Target, the bacterial circadian clock protein KaiB: MRRKASAPRDRPRGEQKWDFRLYVAGQTARSIAAVQNLNRICEEYAAVGCKIRVIDVMKCPQVAAGEQIVALPTLVLRVPGGPSRRVIGDLSNTEKVLTGLRLRP

Starting nanobody, numbered sequentially along its chain: QVQLVESGGGLVQAGDSLRLSCAASGRTIVLLSMGWFRQAPGKERERVASIGLVTGRTDYADSVKGRFTISRDNAKRTLYLQMNTLKPEDTAVYYCAARDMFNVPYWGQGTQVTVSS

Backbone model:
């Protein structure tokens, strides 16, 4: 498997698509904000784009227990070869999200 | 839960313009994208244009680039397709489509566009 070097200007790590799961509590205001904010972040910062799966914990509560989700909304970044990274909340602070997921130095 | 109603179709001559509208009504679920598809008799349904409702990013099929413009009016929850320089091959039933925040698709019933020579 071959990895490409970034262009001279800063870009998100490599040319990998960001793989997100976003756990929400139905259509609460915080859940809606999180979905909208994640989509904006992906459009603005993910050079190759994002894979986003939105999971409604209210329709499938067993998912929260199995994934050890302790608060909603929670964003999970799947990292190939490593532990997942998580951010809790409505994702309204873009820099905190990117820093917390280690998608920017 | 979301109802999409198209309007603005009809019979026009080649070279004419036409504007399609799609009104979204029903439950106030958040929509993430909307678009227009079309299906001519005996052919598969194809995507014509799409717009992301968070960022406004648009995308077009090659066959309509430069002739068709997708746009929206957030205040009225209405999607538009401006179709300029119409050709007989644009003849089809045009469908409005949307996807909600859980990626559930919604479809309108379609509006006929017929372009004669």
């Amino acid at each position: 498997m071959r990895r490409k070097a970034s262009a001279p200007r800063d870009r998100p790590r490599g040319e990998q698509k960001w793989d997100f799961r976003l756990y929400v509590a139905g259509q609460t205001a915080r859940s809606i904000a999180a979905v909208q904010n994640l989509n904006r972040i992906c459009e603005e910062y993910a050079a190759v784009g994002c894979k986003i799966r939105v999971i409604d914990v209210m329709k499938c509560p067993q998912v929260a227990a199995g994934e050890q989700i302790v608060a909603l909304p929670t964003l999970v970044l799947r990292v190939p070869g490593g532990p997942s990274r998580r951010v809790i909340g409505d994702l309204s602070n873009t820099e905190k999200v990117l820093t917390g997921l280690r998608l920017r130095p | 839960q979301v109802q999409l109603v198209e309007s603005g179709g009809g019979l026009v001559q080649a070279g004419d313009s036409l504007r399609l509208s799609c009104a979204a009504s029903g439950r106030t679920i958040v929509l993430l994208s909307m678009g227009w598809f079309r299906q001519a008799p005996g052919k598969e349904r194809e995507r014509v244009a799409s717009i992301g409702l968070v960022t406004g990013r648009t995308d077009y099929a090659d066959s309509v680039k430069g002739r068709f413009t997708i746009s929206r009016d957030n205040a009225k929850r209405t999607l538009y397709l401006q179709m300029n320089t119409l050709k007989p091959e644009d003849t089809a039933v045009y469908y409005c489509a949307a996807r909600d925040m859980f990626n559930v698709p919604y479809w309108g019933q379609g509006t006929q566009v017929t372009v004669s020579s």

All structures and effects on binding described here are a model's predictions, plausible estimates rather than measurements.

The first candidate introduced Thr55Gln/Met101Phe into the starting nanobody, the initial parent. Thr55 in CDR2 had rested against KaiB Glu43, and Met101 in CDR3 against KaiB Gln27, Ile32 and Val35. The predicted effect was strongly negative. No reliable pose emerged. A rigid ring may fit poorly where flexible methionine lay, but the two replacements could not be judged separately.

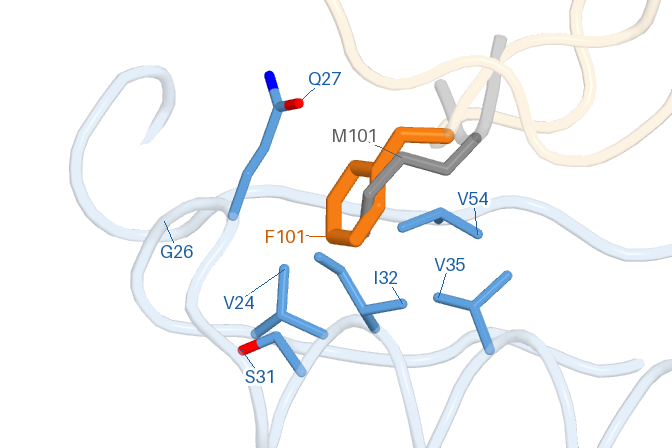
Met101Phe near KaiB Gln27, Ile32 and Val35, with the old side chain in gray, the new one in orange and target residues in blue. These views use one predicted model apiece and draw its polar contacts as dashes; some don't hold up in repeat predictions, and the text doesn't count them.

Ile29Val/Leu32Ile altered CDR1, where Ile29 had touched KaiB Gln27 and Leu32 had touched KaiB Val35. The predicted effect was neutral, and the parent was kept. In a shifted pose, Val29 still met Gln27, the new isoleucine only grazed KaiB Val35 and Asn39, and the backbone of binder Val30 gained a hydrogen bond to Gln27. That bond may have offset the looser packing.

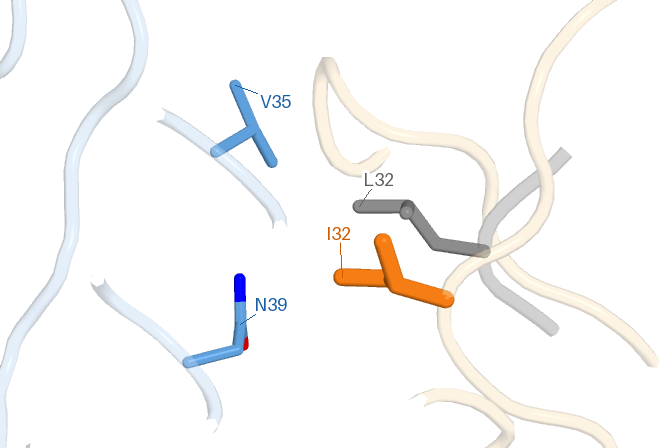
Leu32Ile beside KaiB Val35 and Asn39.

The next candidate carried Ile29Leu/Met101Ile/Phe102Leu. Ile29 had contacted KaiB Gln27, Met101 the target's Gln27, Ile32 and Val35, and Phe102 its Val24, Gly26, Val54 and Asp56. A large negative effect was predicted, and the complex could not be modelled with confidence. All three side chains remained hydrophobic, which suggested that shape mattered at one or more of these positions.

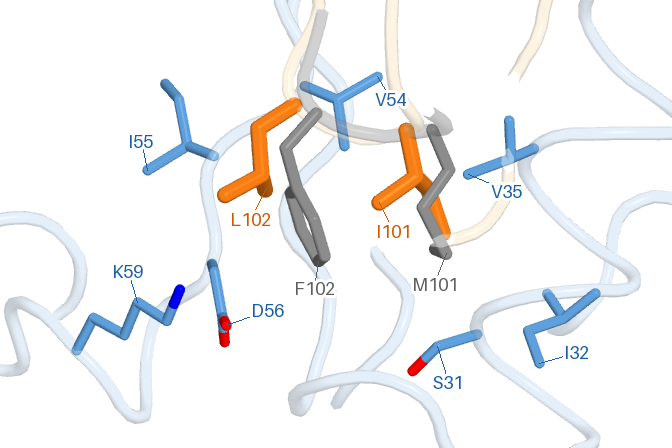
Met101Ile and Phe102Leu with KaiB Ile32, Val35, Val54 and Asp56.

Val30Tyr replaced a small CDR1 residue that had leaned on KaiB Ile32. The predicted effect was positive, and this candidate became the parent. Tyr30 kept that contact, packed against and hydrogen-bonded to KaiB Gln36, and formed a backbone hydrogen bond to KaiB Gln27. The backbone of binder Thr28 also bonded to Gln27, and Met101 reached KaiB Ser31. Tyrosine probably suited this helix because its ring can cover nonpolar surface while its hydroxyl meets a polar neighbour.

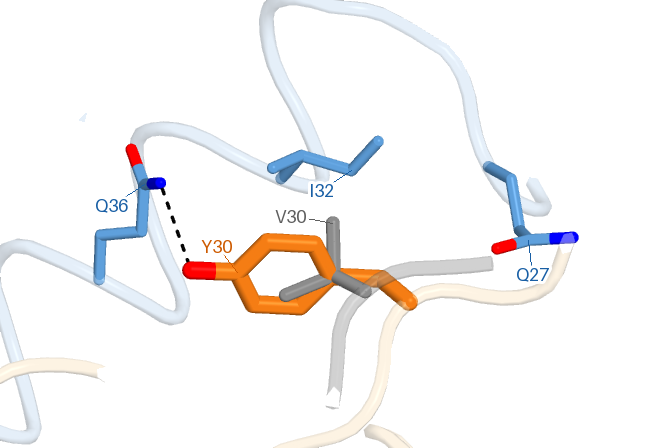
Val30Tyr with KaiB Gln27, Ile32 and Gln36.

In Thr28Ser/Leu32Gln, the outgoing threonine had supplied a backbone hydrogen bond to KaiB Gln27, and the leucine had lain against KaiB Val35. The predicted effect was sharply negative. The binder had no dependable placement. Since serine has the same backbone groups as threonine, the likelier cause was a polar amide facing hydrophobic Val35, although this was not isolated.

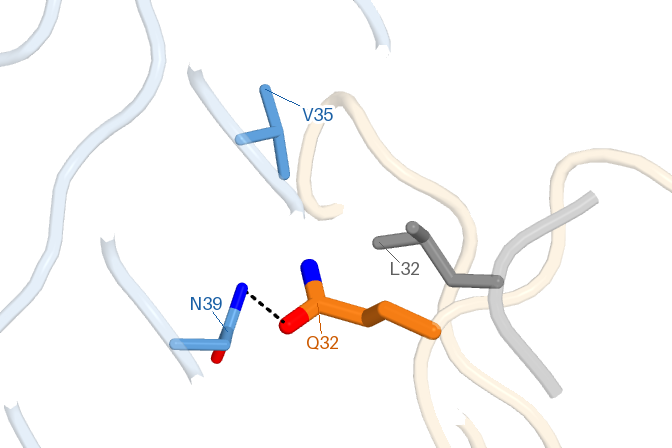
Leu32Gln beside KaiB Val35 and Asn39.

Tyr30Val/Met101Ile removed the tyrosine that engaged KaiB Gln27, Ile32 and Gln36 and the methionine that spanned KaiB Gln27, Ser31, Ile32 and Val35. The prediction was a large negative effect, with no credible pose. This sequence differed from the starting nanobody, which did have a defined pose, only by Met101Ile. A shorter, branched side chain therefore seemed unable to fill the methionine's place.

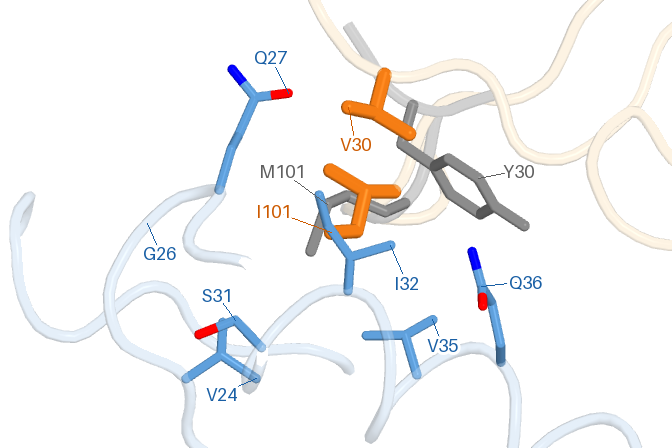
Met101Ile and Tyr30Val with KaiB Gln27, Ile32, Val35 and Gln36.

Thr28Phe/Met101Asn changed the CDR1 residue whose backbone bonded to KaiB Gln27, together with the methionine lying across KaiB Gln27, Ser31, Ile32 and Val35. The effect was predicted to be strongly negative, and the binding arrangement became uncertain. Short, polar asparagine would be a poor partner for the target's Ile32 and Val35, though added bulk at binder position 28 could also have interfered.

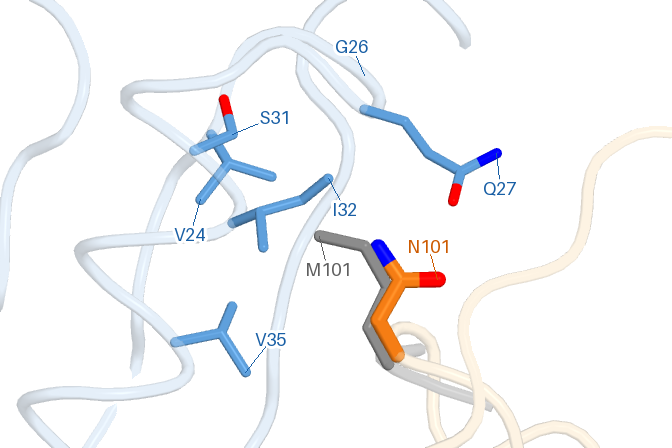
Met101Asn laid onto the parent's pose, near KaiB Gln27, Ile32 and Val35.

Another candidate combined Tyr30Phe/Val54Ile/Met101Ile. Tyr30 had hydrogen-bonded to KaiB Gln36, binder Val54 in CDR2 had packed against KaiB Gln36, Asn39 and Arg40, and Met101 had covered the patch around KaiB Val35. Together they had a large negative predicted effect and yielded no trustworthy pose. Phenylalanine lacks the hydroxyl for the Gln36 bond, but the already suspect Met101Ile might have been sufficient cause.

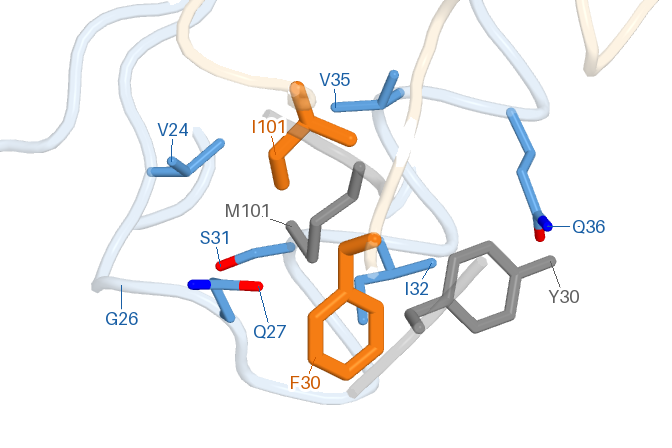
Met101Ile and Tyr30Phe with KaiB Gln27, Ile32, Val35 and Gln36.

Val54Ile/Thr55Leu/Phe102Tyr involved CDR2 and CDR3. Binder Val54 had touched KaiB Gln36, Asn39 and Arg40, while Thr55 had touched Arg40 and hydrogen-bonded to KaiB Glu43. Phe102 had covered the target's Val24, Gly26, Val54 and Asp56. The predicted effect was strongly negative. Both CDR2 positions lost Arg40, and Leu55 could not hydrogen-bond to Glu43. Tyr102 bonded to Asp56 but left Val24 and Gly26, and Met101 lost KaiB Ser31 and Ile32. The new bond apparently did not repay these scattered losses.

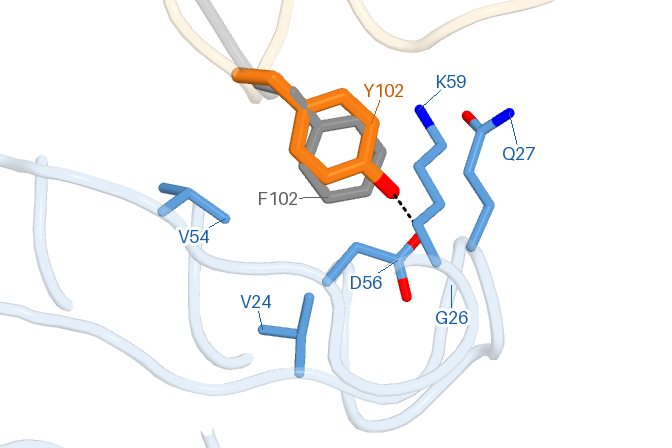
Phe102Tyr with KaiB Val24, Gly26, Val54 and Asp56.

Thr28Ser/Ile29Asn replaced neighbours that both met KaiB Gln27, Thr28 through a backbone hydrogen bond and Ile29 through packing. A positive effect was predicted, making this candidate the parent. Asn29 both packed against and hydrogen-bonded to Gln27, which Phe102 now also touched, whereas Ser28 had no stable contact. Thr55 lost its hydrogen bond to KaiB Glu43, and Met101 lost KaiB Ser31 and Ile32. The pairing of asparagine and glutamine amides plausibly explained the gain, although neither replacement was tested alone.

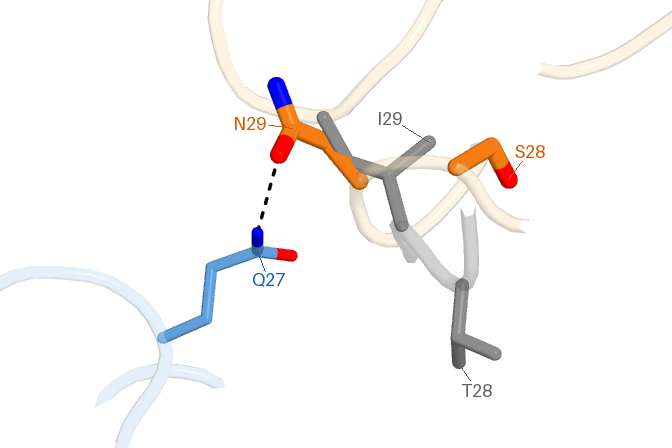
Ile29Asn and Thr28Ser beside KaiB Gln27.

Asn29Ile/Val54Leu/Met101Leu followed. Asn29 had bonded to KaiB Gln27, binder Val54 had lain against KaiB Gln36, Asn39 and Arg40, and Met101 against KaiB Gln27 and Val35. The predicted effect was heavily negative, and no pose was well supported. Earlier parents had accommodated Ile29, so the shape of one or both leucines was the more likely obstacle.

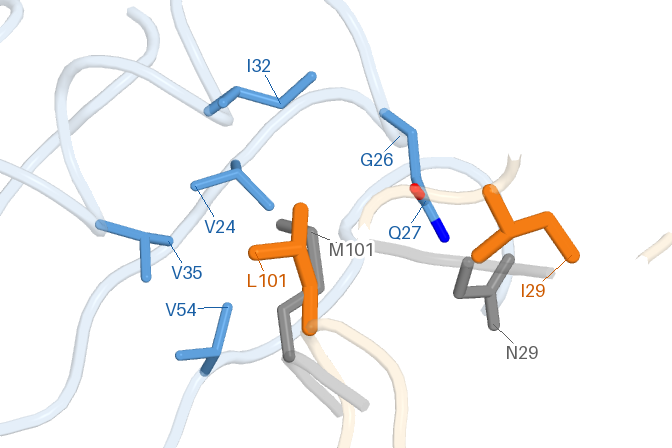
Met101Leu and Asn29Ile with KaiB Gln27, Ile32 and Val35.

With Tyr30Phe/Leu32Phe/Thr55Ser, the affected contacts were those of Tyr30 with KaiB Gln27, Ile32 and Gln36, Leu32 with KaiB Val35, and Thr55 with KaiB Arg40 and Glu43. The combination had a large negative predicted effect. Its position on the target was unresolved. Loss of the tyrosine hydroxyl, crowding at Val35 and reduced packing by serine were all possible contributors.

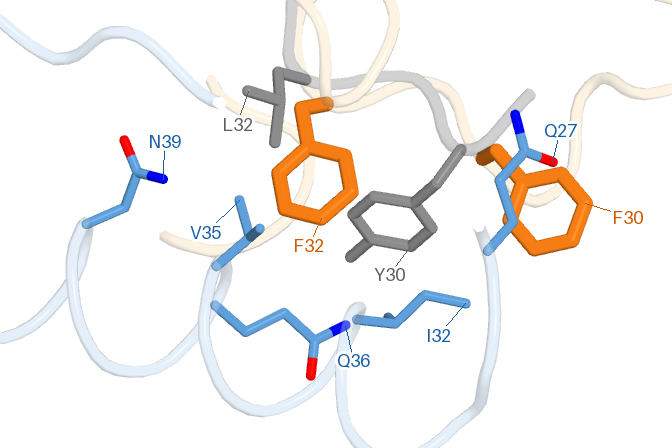
Tyr30Phe and Leu32Phe with KaiB Ile32, Val35, Gln36 and Asn39.

Phe102Met exchanged the CDR3 ring that had rested on the target's Val24, Gln27, Val54 and Asp56. On its own, it produced a strongly negative predicted effect. Met102 retained KaiB Val54 and Asp56 but no longer reached Val24 or Gln27. A broad, flat ring presumably covered these strand and loop residues better than a narrow, flexible chain.

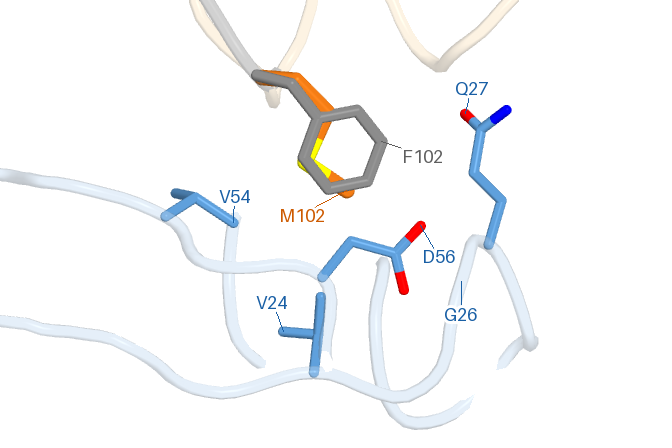
Phe102Met with KaiB Val24, Gln27, Val54 and Asp56.

Ser28Gly/Gly52Lys/Asn103Asp changed one residue in each CDR, none of which had been in steady contact with KaiB. The predicted effect was positive, and the candidate was carried forward as the parent. Lys52 formed a salt bridge with KaiB Glu43, already a partner of binder Arg57. Gly28 only brushed KaiB Gln27, Asp103 made no lasting contact, and Phe102 lost Gln27. The added positive charge beside Glu43 was the most evident explanation, but its share was not isolated.

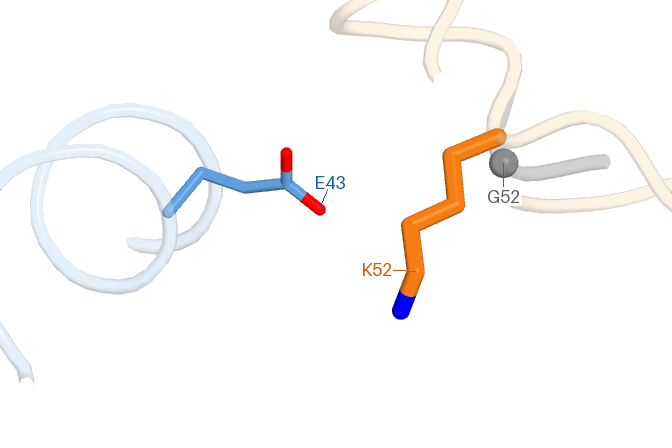
Gly52Lys beside KaiB Glu43.

Met101Arg replaced the side chain that had packed against KaiB Gln27 and Val35. Its predicted effect was large and negative. The model found no convincing pose. Although arginine is long and flexible like methionine, its bulky charged tip was probably unsuited to this partly hydrophobic site.

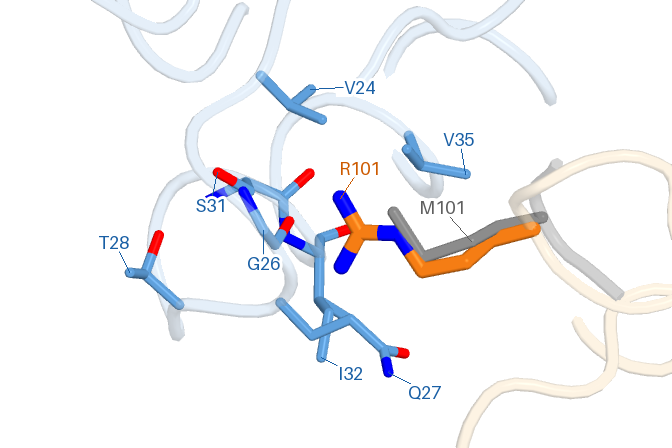
Met101Arg laid onto the parent's pose, near KaiB Gln27, Ile32 and Val35.

In Asn29Ala/Tyr30Trp, the asparagine had hydrogen-bonded to KaiB Gln27, and the tyrosine had engaged KaiB Gln27, Ile32 and Gln36. A strongly negative effect was predicted. Ala29 scarcely reached Gln27, while Trp30 kept the backbone bond and the Ile32 packing but lost Gln36. Phe102 regained Gln27. The loss of side-chain hydrogen bonds to both glutamines probably outweighed anything the larger ring offered.

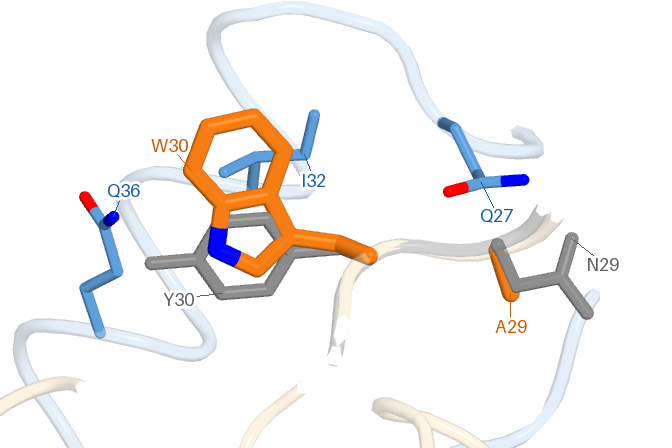
Tyr30Trp and Asn29Ala with KaiB Gln27, Ile32 and Gln36.

Tyr30Val, made alone, returned the starting residue to the position that had contacted KaiB Gln27, Ile32 and Gln36. The predicted effect was negative. Val30 touched only Ile32, while binder Arg57 gained a hydrogen bond to the backbone of KaiB Glu43. The result mirrored the earlier gain from Val30Tyr and supported the value of reaching Gln36 and bonding to Gln27.

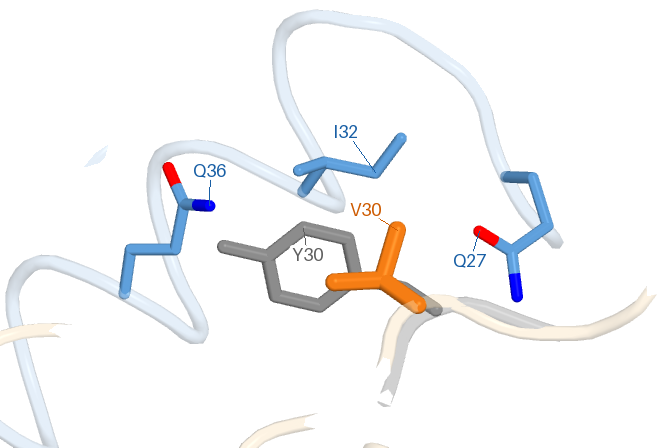
Tyr30Val with KaiB Gln27, Ile32 and Gln36.

Val54Ile/Phe102Lys altered the binder's valine against KaiB Gln36 and Arg40 and its phenylalanine against KaiB Val24, Val54 and Asp56. The predicted effect was steeply negative, leaving no reliable pose. Lysine could in principle pair with Asp56, but it would likely cover the two target valines poorly. The isoleucine's contribution remained unknown.

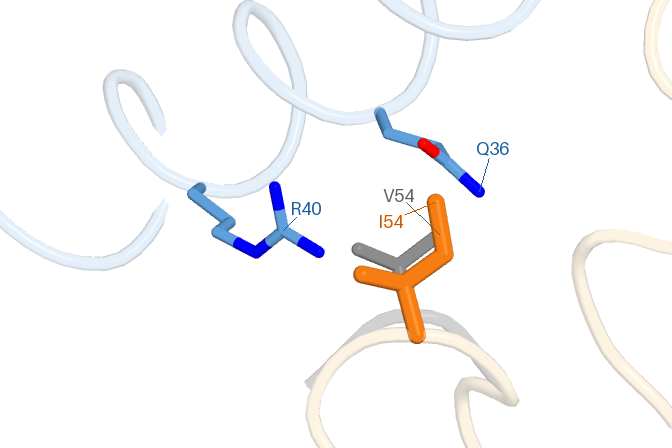
Val54Ile laid onto the parent's pose, beside KaiB Gln36 and Arg40.

Met101His placed an imidazole where methionine had met KaiB Gln27 and Val35. For this single replacement, the predicted effect was strongly negative. The binder could not be placed with confidence. As with the other residues tried here, the ring seemed unable to reproduce methionine's slender, flexible, nonpolar fit.

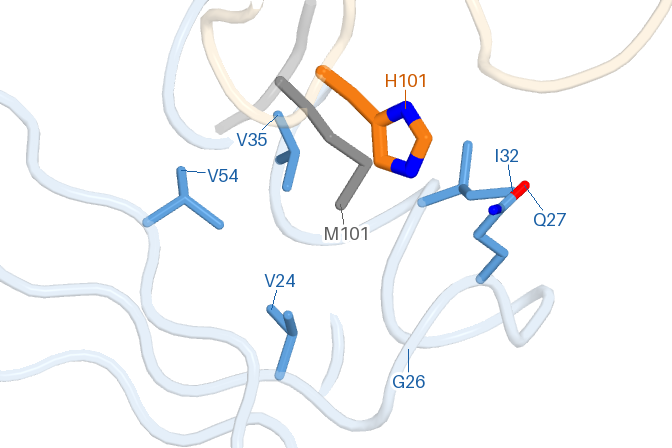
Met101His near KaiB Gln27, Ile32 and Val35.

The best design overall was the Ser28Gly/Gly52Lys/Asn103Asp candidate, which differed from the starting nanobody by Thr28Gly/Ile29Asn/Val30Tyr/Gly52Lys/Asn103Asp. Its cumulative predicted effect was strongly positive, and its interface was modelled with confidence.

Final sequence: QVQLVESGGGLVQAGDSLRLSCAASGRGNYLLSMGWFRQAPGKERERVASIKLVTGRTDYADSVKGRFTISRDNAKRTLYLQMNTLKPEDTAVYYCAARDMFDVPYWGQGTQVTVSS

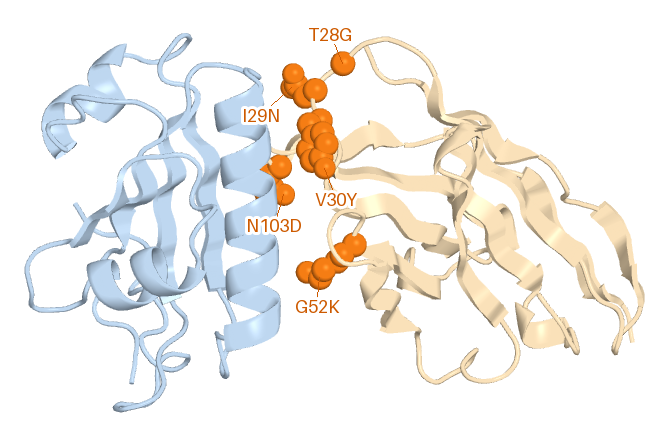
The final complex, with KaiB in pale blue, the nanobody in pale orange and side chains that differ from the start as orange spheres.

The predictions favoured a hydrophobic CDR3 anchor with polar partners around it. Binder position 101 called for methionine against KaiB Gln27 and Val35, since every candidate that replaced it lost a reliable pose. Position 102 favoured phenylalanine over the target's Val24, Val54 and Asp56. In CDR1, the preferred residues were asparagine at 29 to bond with KaiB Gln27, tyrosine at 30 to cover KaiB Ile32 and bond with Gln36, and a medium-sized aliphatic residue at 32 against KaiB Val35. In CDR2, Lys52 and Arg57 supplied positive charge for KaiB Glu43, while the compact Val54 and Thr55 fitted along the helix bearing Gln36, Arg40 and Glu43, although those two were only ever replaced alongside other residues.

The predictions argued against branched, ring-bearing or polar side chains at binder position 101, against giving up the phenyl ring at 102, and against losing the reach and hydroxyl of Tyr30. Even conservative hydrophobic exchanges were risky in CDR3. The predicted gains came with polar contacts added from CDR1 and CDR2 while Met101 and Phe102 stayed intact.